An exposed β-strand edge beside a patch of nonpolar side chains poses a twofold chemical problem: a binder must satisfy backbone hydrogen-bonding groups while also covering the greasy surface and accommodating nearby charges. The target here is the bacterial protein-export chaperone SecB, and the binder is a 63-residue miniprotein.

Target sequence: MTSKNNKNTAKKDNKEIRVRISKIYETSFFIDLPLLKSDDIETSRANFEVEVGFNLPDNVEGNTFEIKTVVRYHHLPKHDGEDQAINSIRKKVLELSTSNLFEFDDLKEYFSFEEGGLEDKFDVLPILLNVSIGSLRGYLVAKTIGTCLSDYPLPLINIEAFLKSTIDKNKKEEDTSSSTTD

Starting binder sequence: MEKVKELKKDDKGQFRLIVLKDKNGRYSILEIFERTKNTINIRLRKEDLTEEEAEEYIKQFLQ

The two are predicted to dock like this:
Amino acid sequence: MTSKNNKNTAKKDNKEIRVRISKIYETSFFIDLPLLKSDDIETSRANFEVEVGFNLPDNVEGNTFEIKTVVRYHHLPKHDGEDQAINSIRKKVLELSTSNLFEFDDLKEYFSFEEGGLEDKFDVLPILLNVSIGSLRGYLVAKTIGTCLSDYPLPLINIEAFLKSTIDKNKKEEDTSSSTTD
Amino acid sequence: MEKVKELKKDDKGQFRLIVLKDKNGRYSILEIFERTKNTINIRLRKEDLTEEEAEEYIKQFLQ
């Protein structure tokens, strides 16, 4: 009985990923133009904080993988140089949400869903996240024309660092933890 | 960019901070909030930080 042949599947260099984008659309938009034109922002325009959020599917029913993405821009007042000081008040100046629908021939071949979260069998998720953020970036450019935010495009986001951190967090320590389970 | 440090605020790592360093010795910081298993926010706190600025941010994050 060959009990340990599961590890070598990580070397599938010639795996063809069969996915297409079936729809991209904006789901919500907010911009605070009065705040963006205020004296505080026009004199301190380099002090924006950017947050990107995404929502992933929680099951594999069907072959559609939807990624919802959101960006938020907050203005951080420049007082005394305390960007993360306790009483610093961020003010939201923009929020933009988009949805990307990805269609797979067989979604379960690429992803599984368990109580512990999403398993990405072939490292497809980085591709889908980067495409989704790219779509959001394009919408953001169009939505910010004529505002000072046109000088603050969505930064490049180190998705690889984030996903590796998430994968490492979700994986258990193999050898040492097995001795304590019983 | 190279990860040089990762810090968790909670036992499950739902609130964590990733510190990156580029080849010029400049730092950037990702702050991650996992609101649910499938809803995650990434906050870009600061880019182009000195080591001292990055250490101060880390200190405040741990409070």

In the starting complex, binder N38, I40, I42 and L44, in and just before the fourth strand, pair through their backbones with target L56, F54, V52 and V50. Binder R35, R43 and R45 form salt bridges with target E49 or E51, while the binder's sheet lies against target F162 in a short helix and the loops around it. All structures are computed, and every effect comes from comparing modelled interfaces, with nothing measured. Each mutant is built on and compared with the reference, the best design up to that point.

The predicted outcome of L30F is a gain in binding to the target. In the binder's third strand, L30 only grazes target N158, whereas F30 lies against target F162. The binder repositions, and its I18 also reaches F162, although hydrogen bonds from binder N38 and T39 are lost. The larger aromatic side chain probably buries more of the target's nonpolar surface. This mutant becomes the reference.

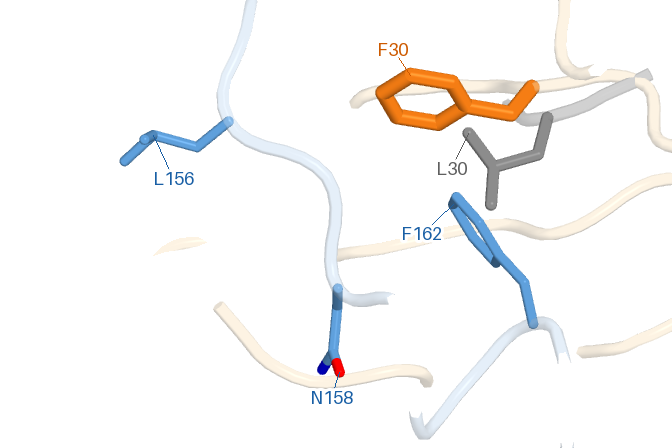
L30F is shown near target L156, N158 and F162, with the old side chain in gray, the new one in orange and target residues in blue. Only one of the repeated predictions is pictured each time, with dashes for its possible hydrogen bonds; a bond that most other predictions lack is treated as absent in the text.

The E6P mutation severely compromises predicted affinity for the target. E6, in the binder's first strand, hydrogen-bonds to target S165. The mutant yields no reliable model of the complex, so its contacts are unknown. Proline lacks an amide hydrogen and restricts the backbone, and may therefore distort the strand. The reference stands.

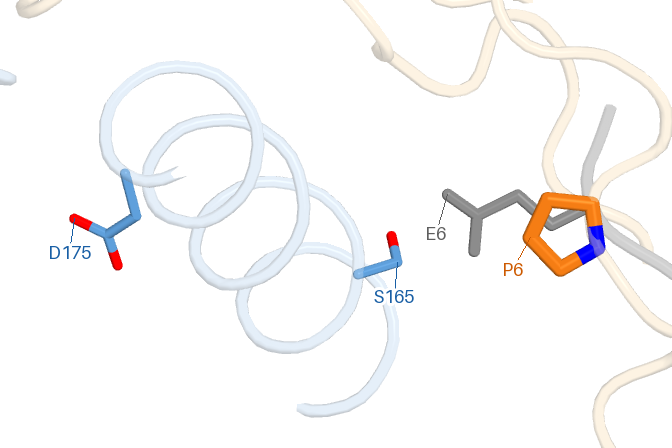
E6P is shown with target S165 and D175.

R45N leaves the binder's modelled hold on the target looser than that of the reference. R45, in the fourth strand, forms a salt bridge with target E49, which the short, neutral asparagine scarcely reaches. The binder also moves, separating its I18 from target F162. The ion pair appears to be worth more than any relief from repulsion by nearby target R90, and R45 is kept.

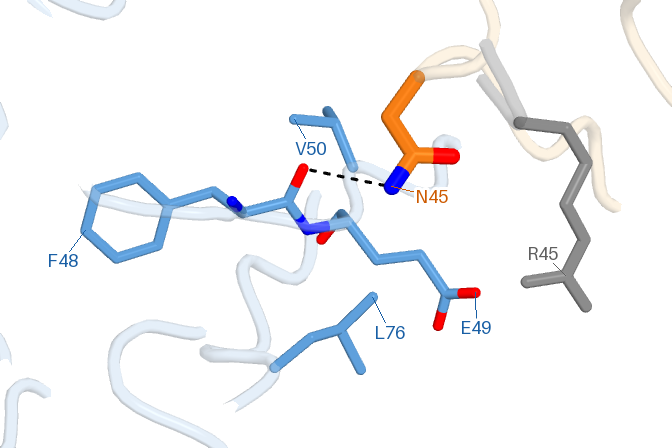
R45N is shown with target F48, E49, V50 and L76.

For R43Y, the computed outcome is a loss of binding. R43, on the same face of the fourth strand, rests against target E49 and E51 and forms a salt bridge with the latter. Tyrosine touches and hydrogen-bonds to E51 but gives up E49, and binder R35 loses its own salt bridge to E51 as the complex adjusts. A neutral hydrogen-bond donor seems a poor substitute for a cation on this acidic surface. The mutation is discarded.

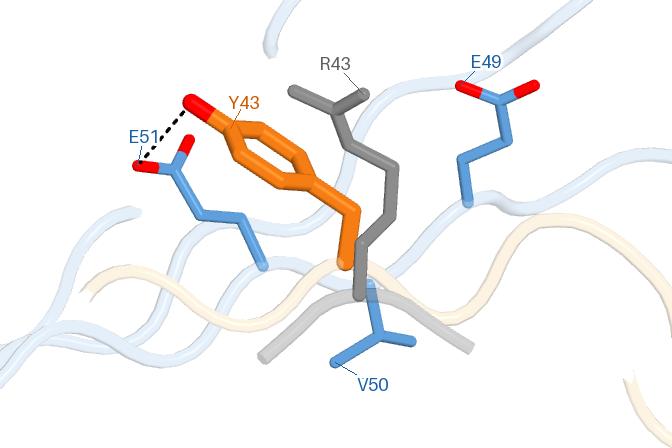
R43Y is shown with target E49, V50 and E51.

The I42L mutation is expected to compromise affinity. In the middle of the fourth strand, both isomers pair with the backbone of target V52 and contact target F162, and leucine additionally reaches target I157. Binder R16 loses a hydrogen bond to target T166, but the local contacts do not explain the result. The greater strand preference of β-branched isoleucine may contribute. I42 remains.

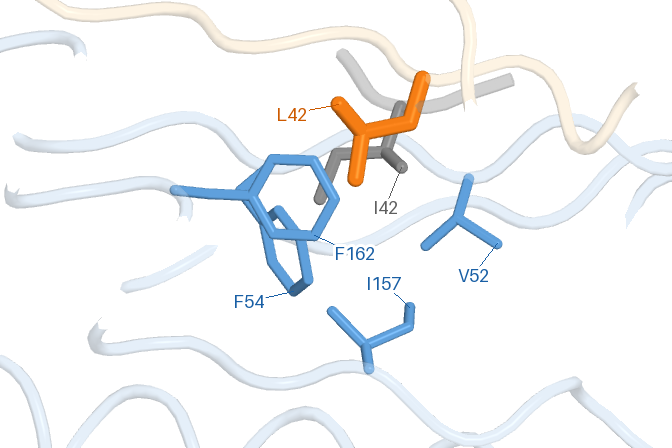
I42L is shown with target V52, F54, I157 and F162.

K12N/L20Q/R35K leaves the predicted hold on the target tighter. Loop residue 12 goes from no persistent contact to a glancing one with target K169. In the second strand, L20 only brushes target F162, whereas Q20 hydrogen-bonds to the backbone of target L156 and N158. In the third strand, R35 bridges to target E51 while lying near the like-charged target R72; K35 instead hydrogen-bonds to the backbone of target F162, L163 and S165. Its ammonium group plausibly caps the carbonyls exposed at the end of the helix. Binder F30 also gains contact with target P155 and I157. No single mutation can be credited, and all three pass into the new reference.

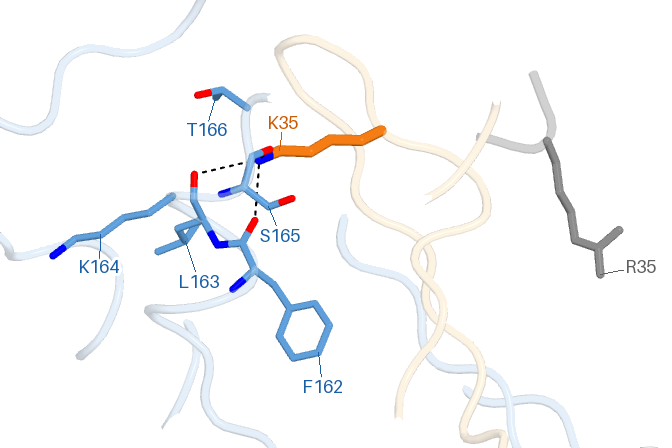
R35K is shown with target F162, L163, K164, S165 and T166, with the old binder superimposed on the new pose.

The modelled outcome of M1E/K5M/R16H is a loss of binding. At the binder's N terminus, M1 lies against target L156, and in the second strand R16 lies against target T166 and I167. Neither replacement maintains a contact. M5, in the first strand, gains one with target A161, but binder K35 loses its hydrogen bonds to target F162 and L163. The losses presumably outweigh the gain, though their shares cannot be separated. The reference is unchanged.

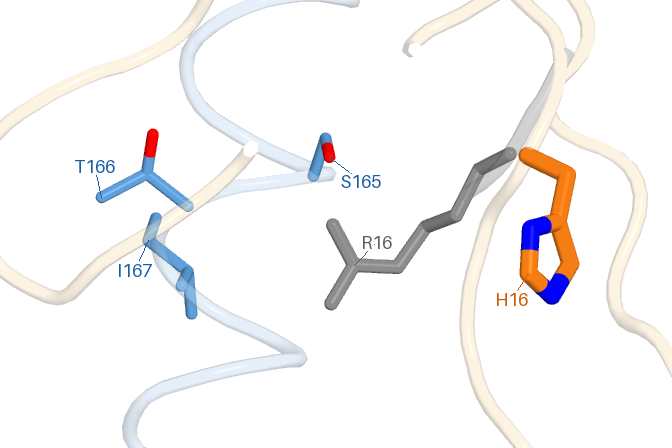
R16H is shown with target S165, T166 and I167.

The K5Q/N38L/N41L mutations greatly compromise computed affinity. Position 5 has little contact before or after, and L41, in the fourth strand, settles against target G53. In the preceding loop, L38 preserves the backbone pairing with target L56 and touches target D58, but cannot make the side-chain hydrogen bond that N38 forms with the L56 backbone. Binder F30 and K35 also lose interactions with target F162. Leaving a backbone group without its polar partner may be part of the cost. None of these mutations is retained.

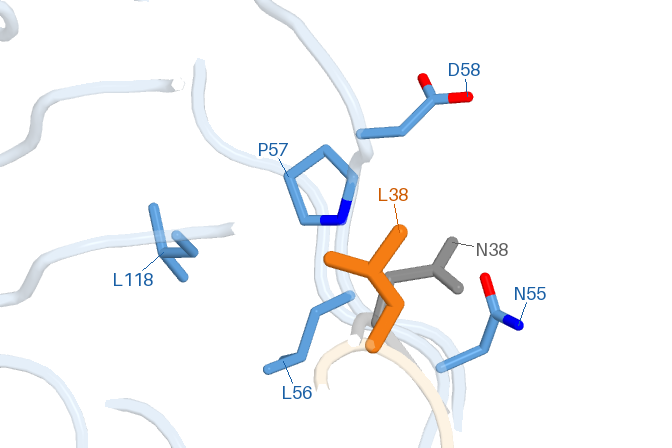
N38L is shown with target N55, L56, P57, D58 and L118.

V4T/T39F/R43W leaves the expected hold far looser. In the reference, V4 in the first strand has no lasting contact, while in the fourth strand T39 hydrogen-bonds to target N55 and R43 forms salt bridges with target E49 and E51. The mutant cannot be placed on the target with confidence. Replacing these polar partners with bulky aromatics is a likely cause, consistent with R43Y, but the individual effects are unresolved. The mutant is set aside.

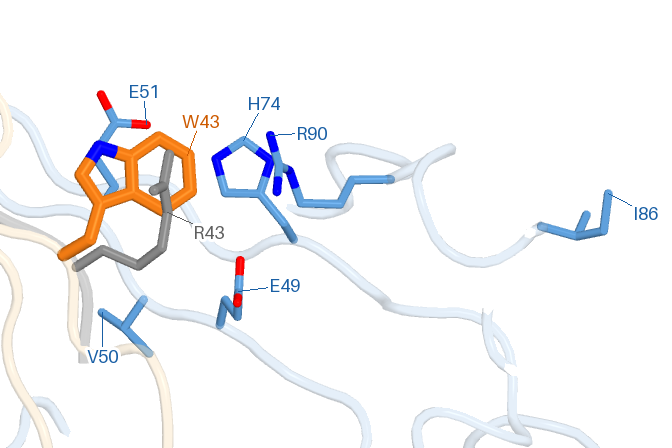
R43W is shown with target E49, V50, E51, H74, I86 and R90.

M1V results in a predicted loss of binding. The N-terminal methionine contacts target L156, whereas the shorter valine contacts target N158. The binder moves, and its K35 again loses the hydrogen bonds to target F162 and L163. Both replacements tried at position 1 accompany these same losses, suggesting that methionine's long nonpolar chain helps set the binder's orientation. M1 is kept.

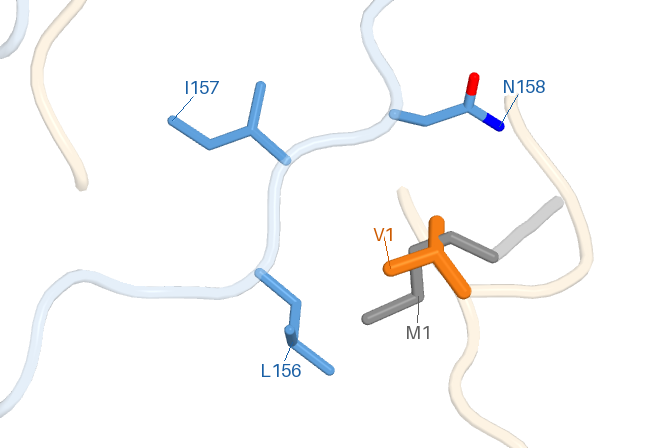
M1V is shown with target L156, I157 and N158.

The K37L mutation spares modelled affinity for the target. K37, in the loop before the fourth strand, rests against target G117, and leucine touches both G116 and G117. This peripheral contact apparently does not depend on charge, and extending it brings no clear benefit. The reference keeps K37.

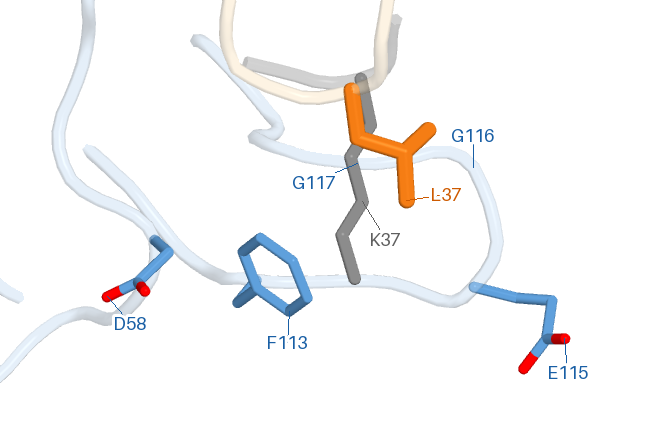
K37L is shown with target D58, F113, E115, G116 and G117.

E6I leaves the computed hold about as it was. In the current reference, E6 lies against target S165 and near the like-charged target D175, while isoleucine only skims target E174. As the binder repositions, its K5, L7 and K35 gain contacts with target N158, K164 and S165, respectively, and its I18, F30 and I32 lose theirs with target F162. These changes may offset one another, and glutamate is evidently not essential in this strand. The mutation is not adopted.

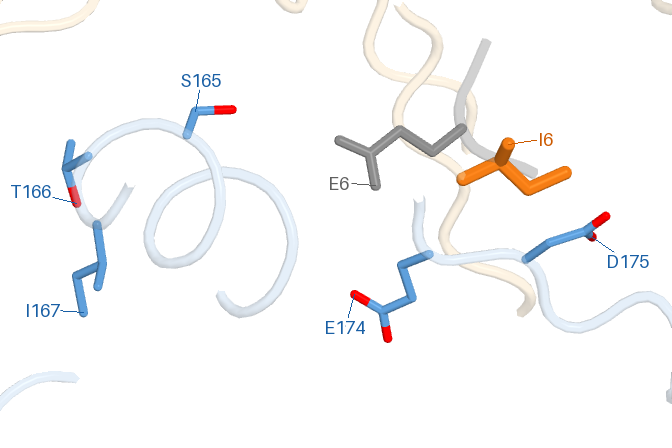
E6I is shown with target S165, T166, I167, E174 and D175.

The predicted outcome of K3T/K35N/N38M is a large loss of binding. Position 3, in the first strand, keeps its contact with target A161. N35 has only marginal contact with target T166 and makes none of lysine's hydrogen bonds at the helix end. M38 keeps its backbone pairing and spreads over target L56, D58, G117 and L118, but lacks asparagine's side-chain hydrogen bond. The broader nonpolar contact seemingly cannot repay the lost polar interactions, although no mutation is isolated here. The reference stands.

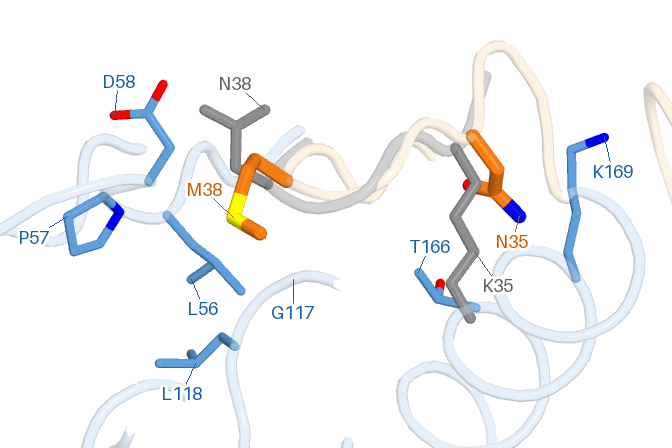
N38M and K35N are shown with target L56, P57, D58, G117, L118, T166 and K169.

The E6D mutation compromises predicted affinity. Aspartate, one methylene shorter, loses the contact with target S165 and makes only faint contact with target T176 and S177. Because E6I also gives up that contact without a net penalty, this loss is an incomplete explanation. Strand preference could account for the whole series, since isoleucine suits β-strands, aspartate is poor in them and proline is poorer still. E6 remains.

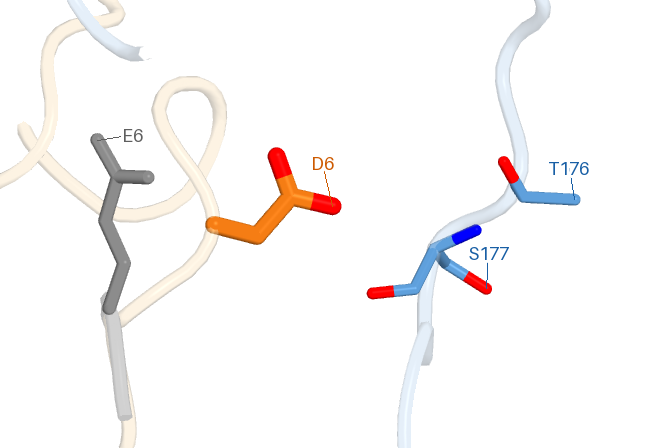
E6D is shown with target T176 and S177, with the old binder superimposed on the new pose.

K35E/T39K/E47Q leaves the modelled hold looser. E35 hydrogen-bonds to target T166, but a carboxylate cannot replace lysine as a donor to the backbone of target F162, L163 and S165. K39 touches target N55 without threonine's hydrogen bond, and position 47, further along the fourth strand, stays clear of the target. The changes at binder positions 35 and 39 are the likelier causes, and the mutant is discarded.

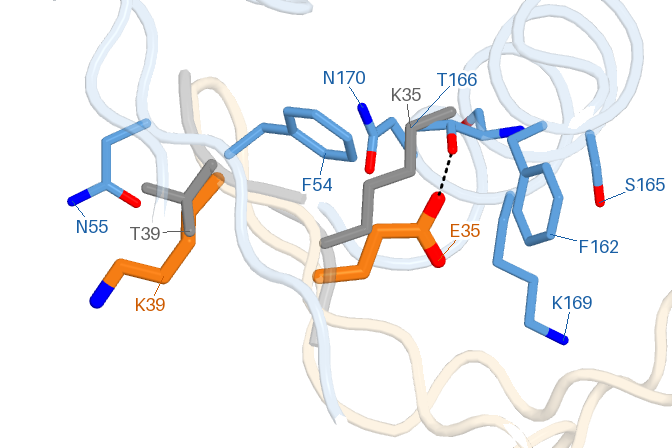
K35E and T39K are shown with target F54, N55, F162, S165, T166, K169 and N170.

The computed outcome of K3F is a gain in binding. Both lysine and phenylalanine at this first-strand position lie against target A161, so the contacts alone do not explain the difference. An aromatic ring may cover the small nonpolar side chain on the helix more effectively than a flexible, charged chain does. This mutant becomes the reference.

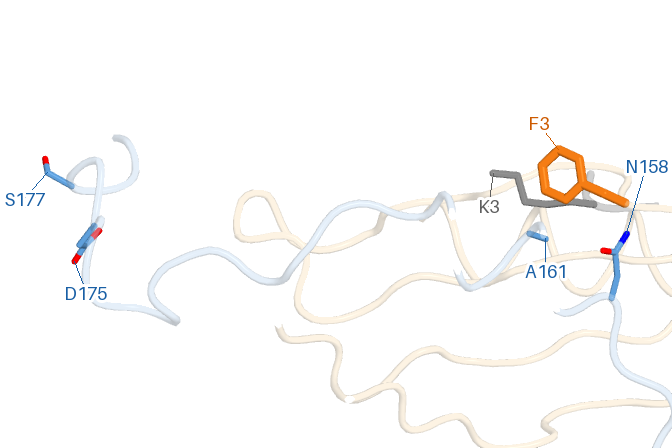
K3F is shown with target N158, A161, D175 and S177.

The best design overall is thus K3F/K12N/L20Q/L30F/R35K. It is predicted to bind far better than the starting design, and its interface is modelled with confidence.

Final binder sequence: MEFVKELKKDDNGQFRLIVQKDKNGRYSIFEIFEKTKNTINIRLRKEDLTEEEAEEYIKQFLQ

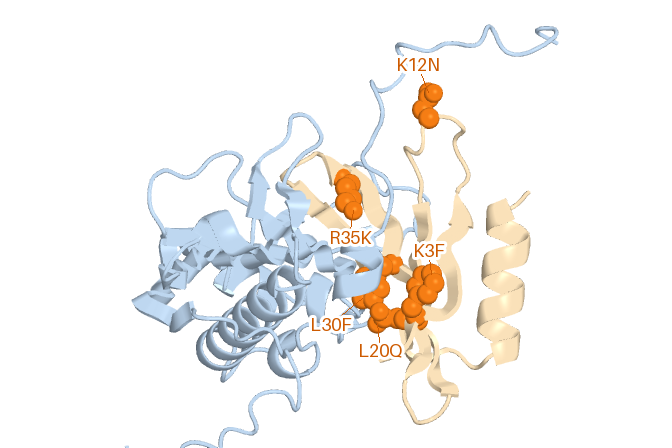
The whole final complex is shown with the target in pale blue, the binder in pale orange and side chains that differ from the start as orange spheres.

For this target, the predictions favor a binder that pairs with the backbone from target V50 to L56 through its positions 38, 40, 42 and 44, with isoleucine preferred to leucine at 42. Arginines at binder positions 43 and 45 suit the acidic target E49 and E51. The nonpolar surface beside the strand is best served by binder F30, together with I18, I32 and I42, around target F162, by F3 at target A161, and by M1 at target L156. Exposed target backbone appears to call for hydrogen-bonding side chains at binder Q20, K35 and N38, though the evidence for these comes only from combined mutations.

The predictions disfavor neutralizing either fourth-strand arginine, shortening M1, or placing proline or aspartate at binder position 6. Less certainly, they argue against nonpolar residues at 38 and against replacing R16, K35 or T39. Leucine at 37 and isoleucine at 6 are each tolerated without a predicted benefit.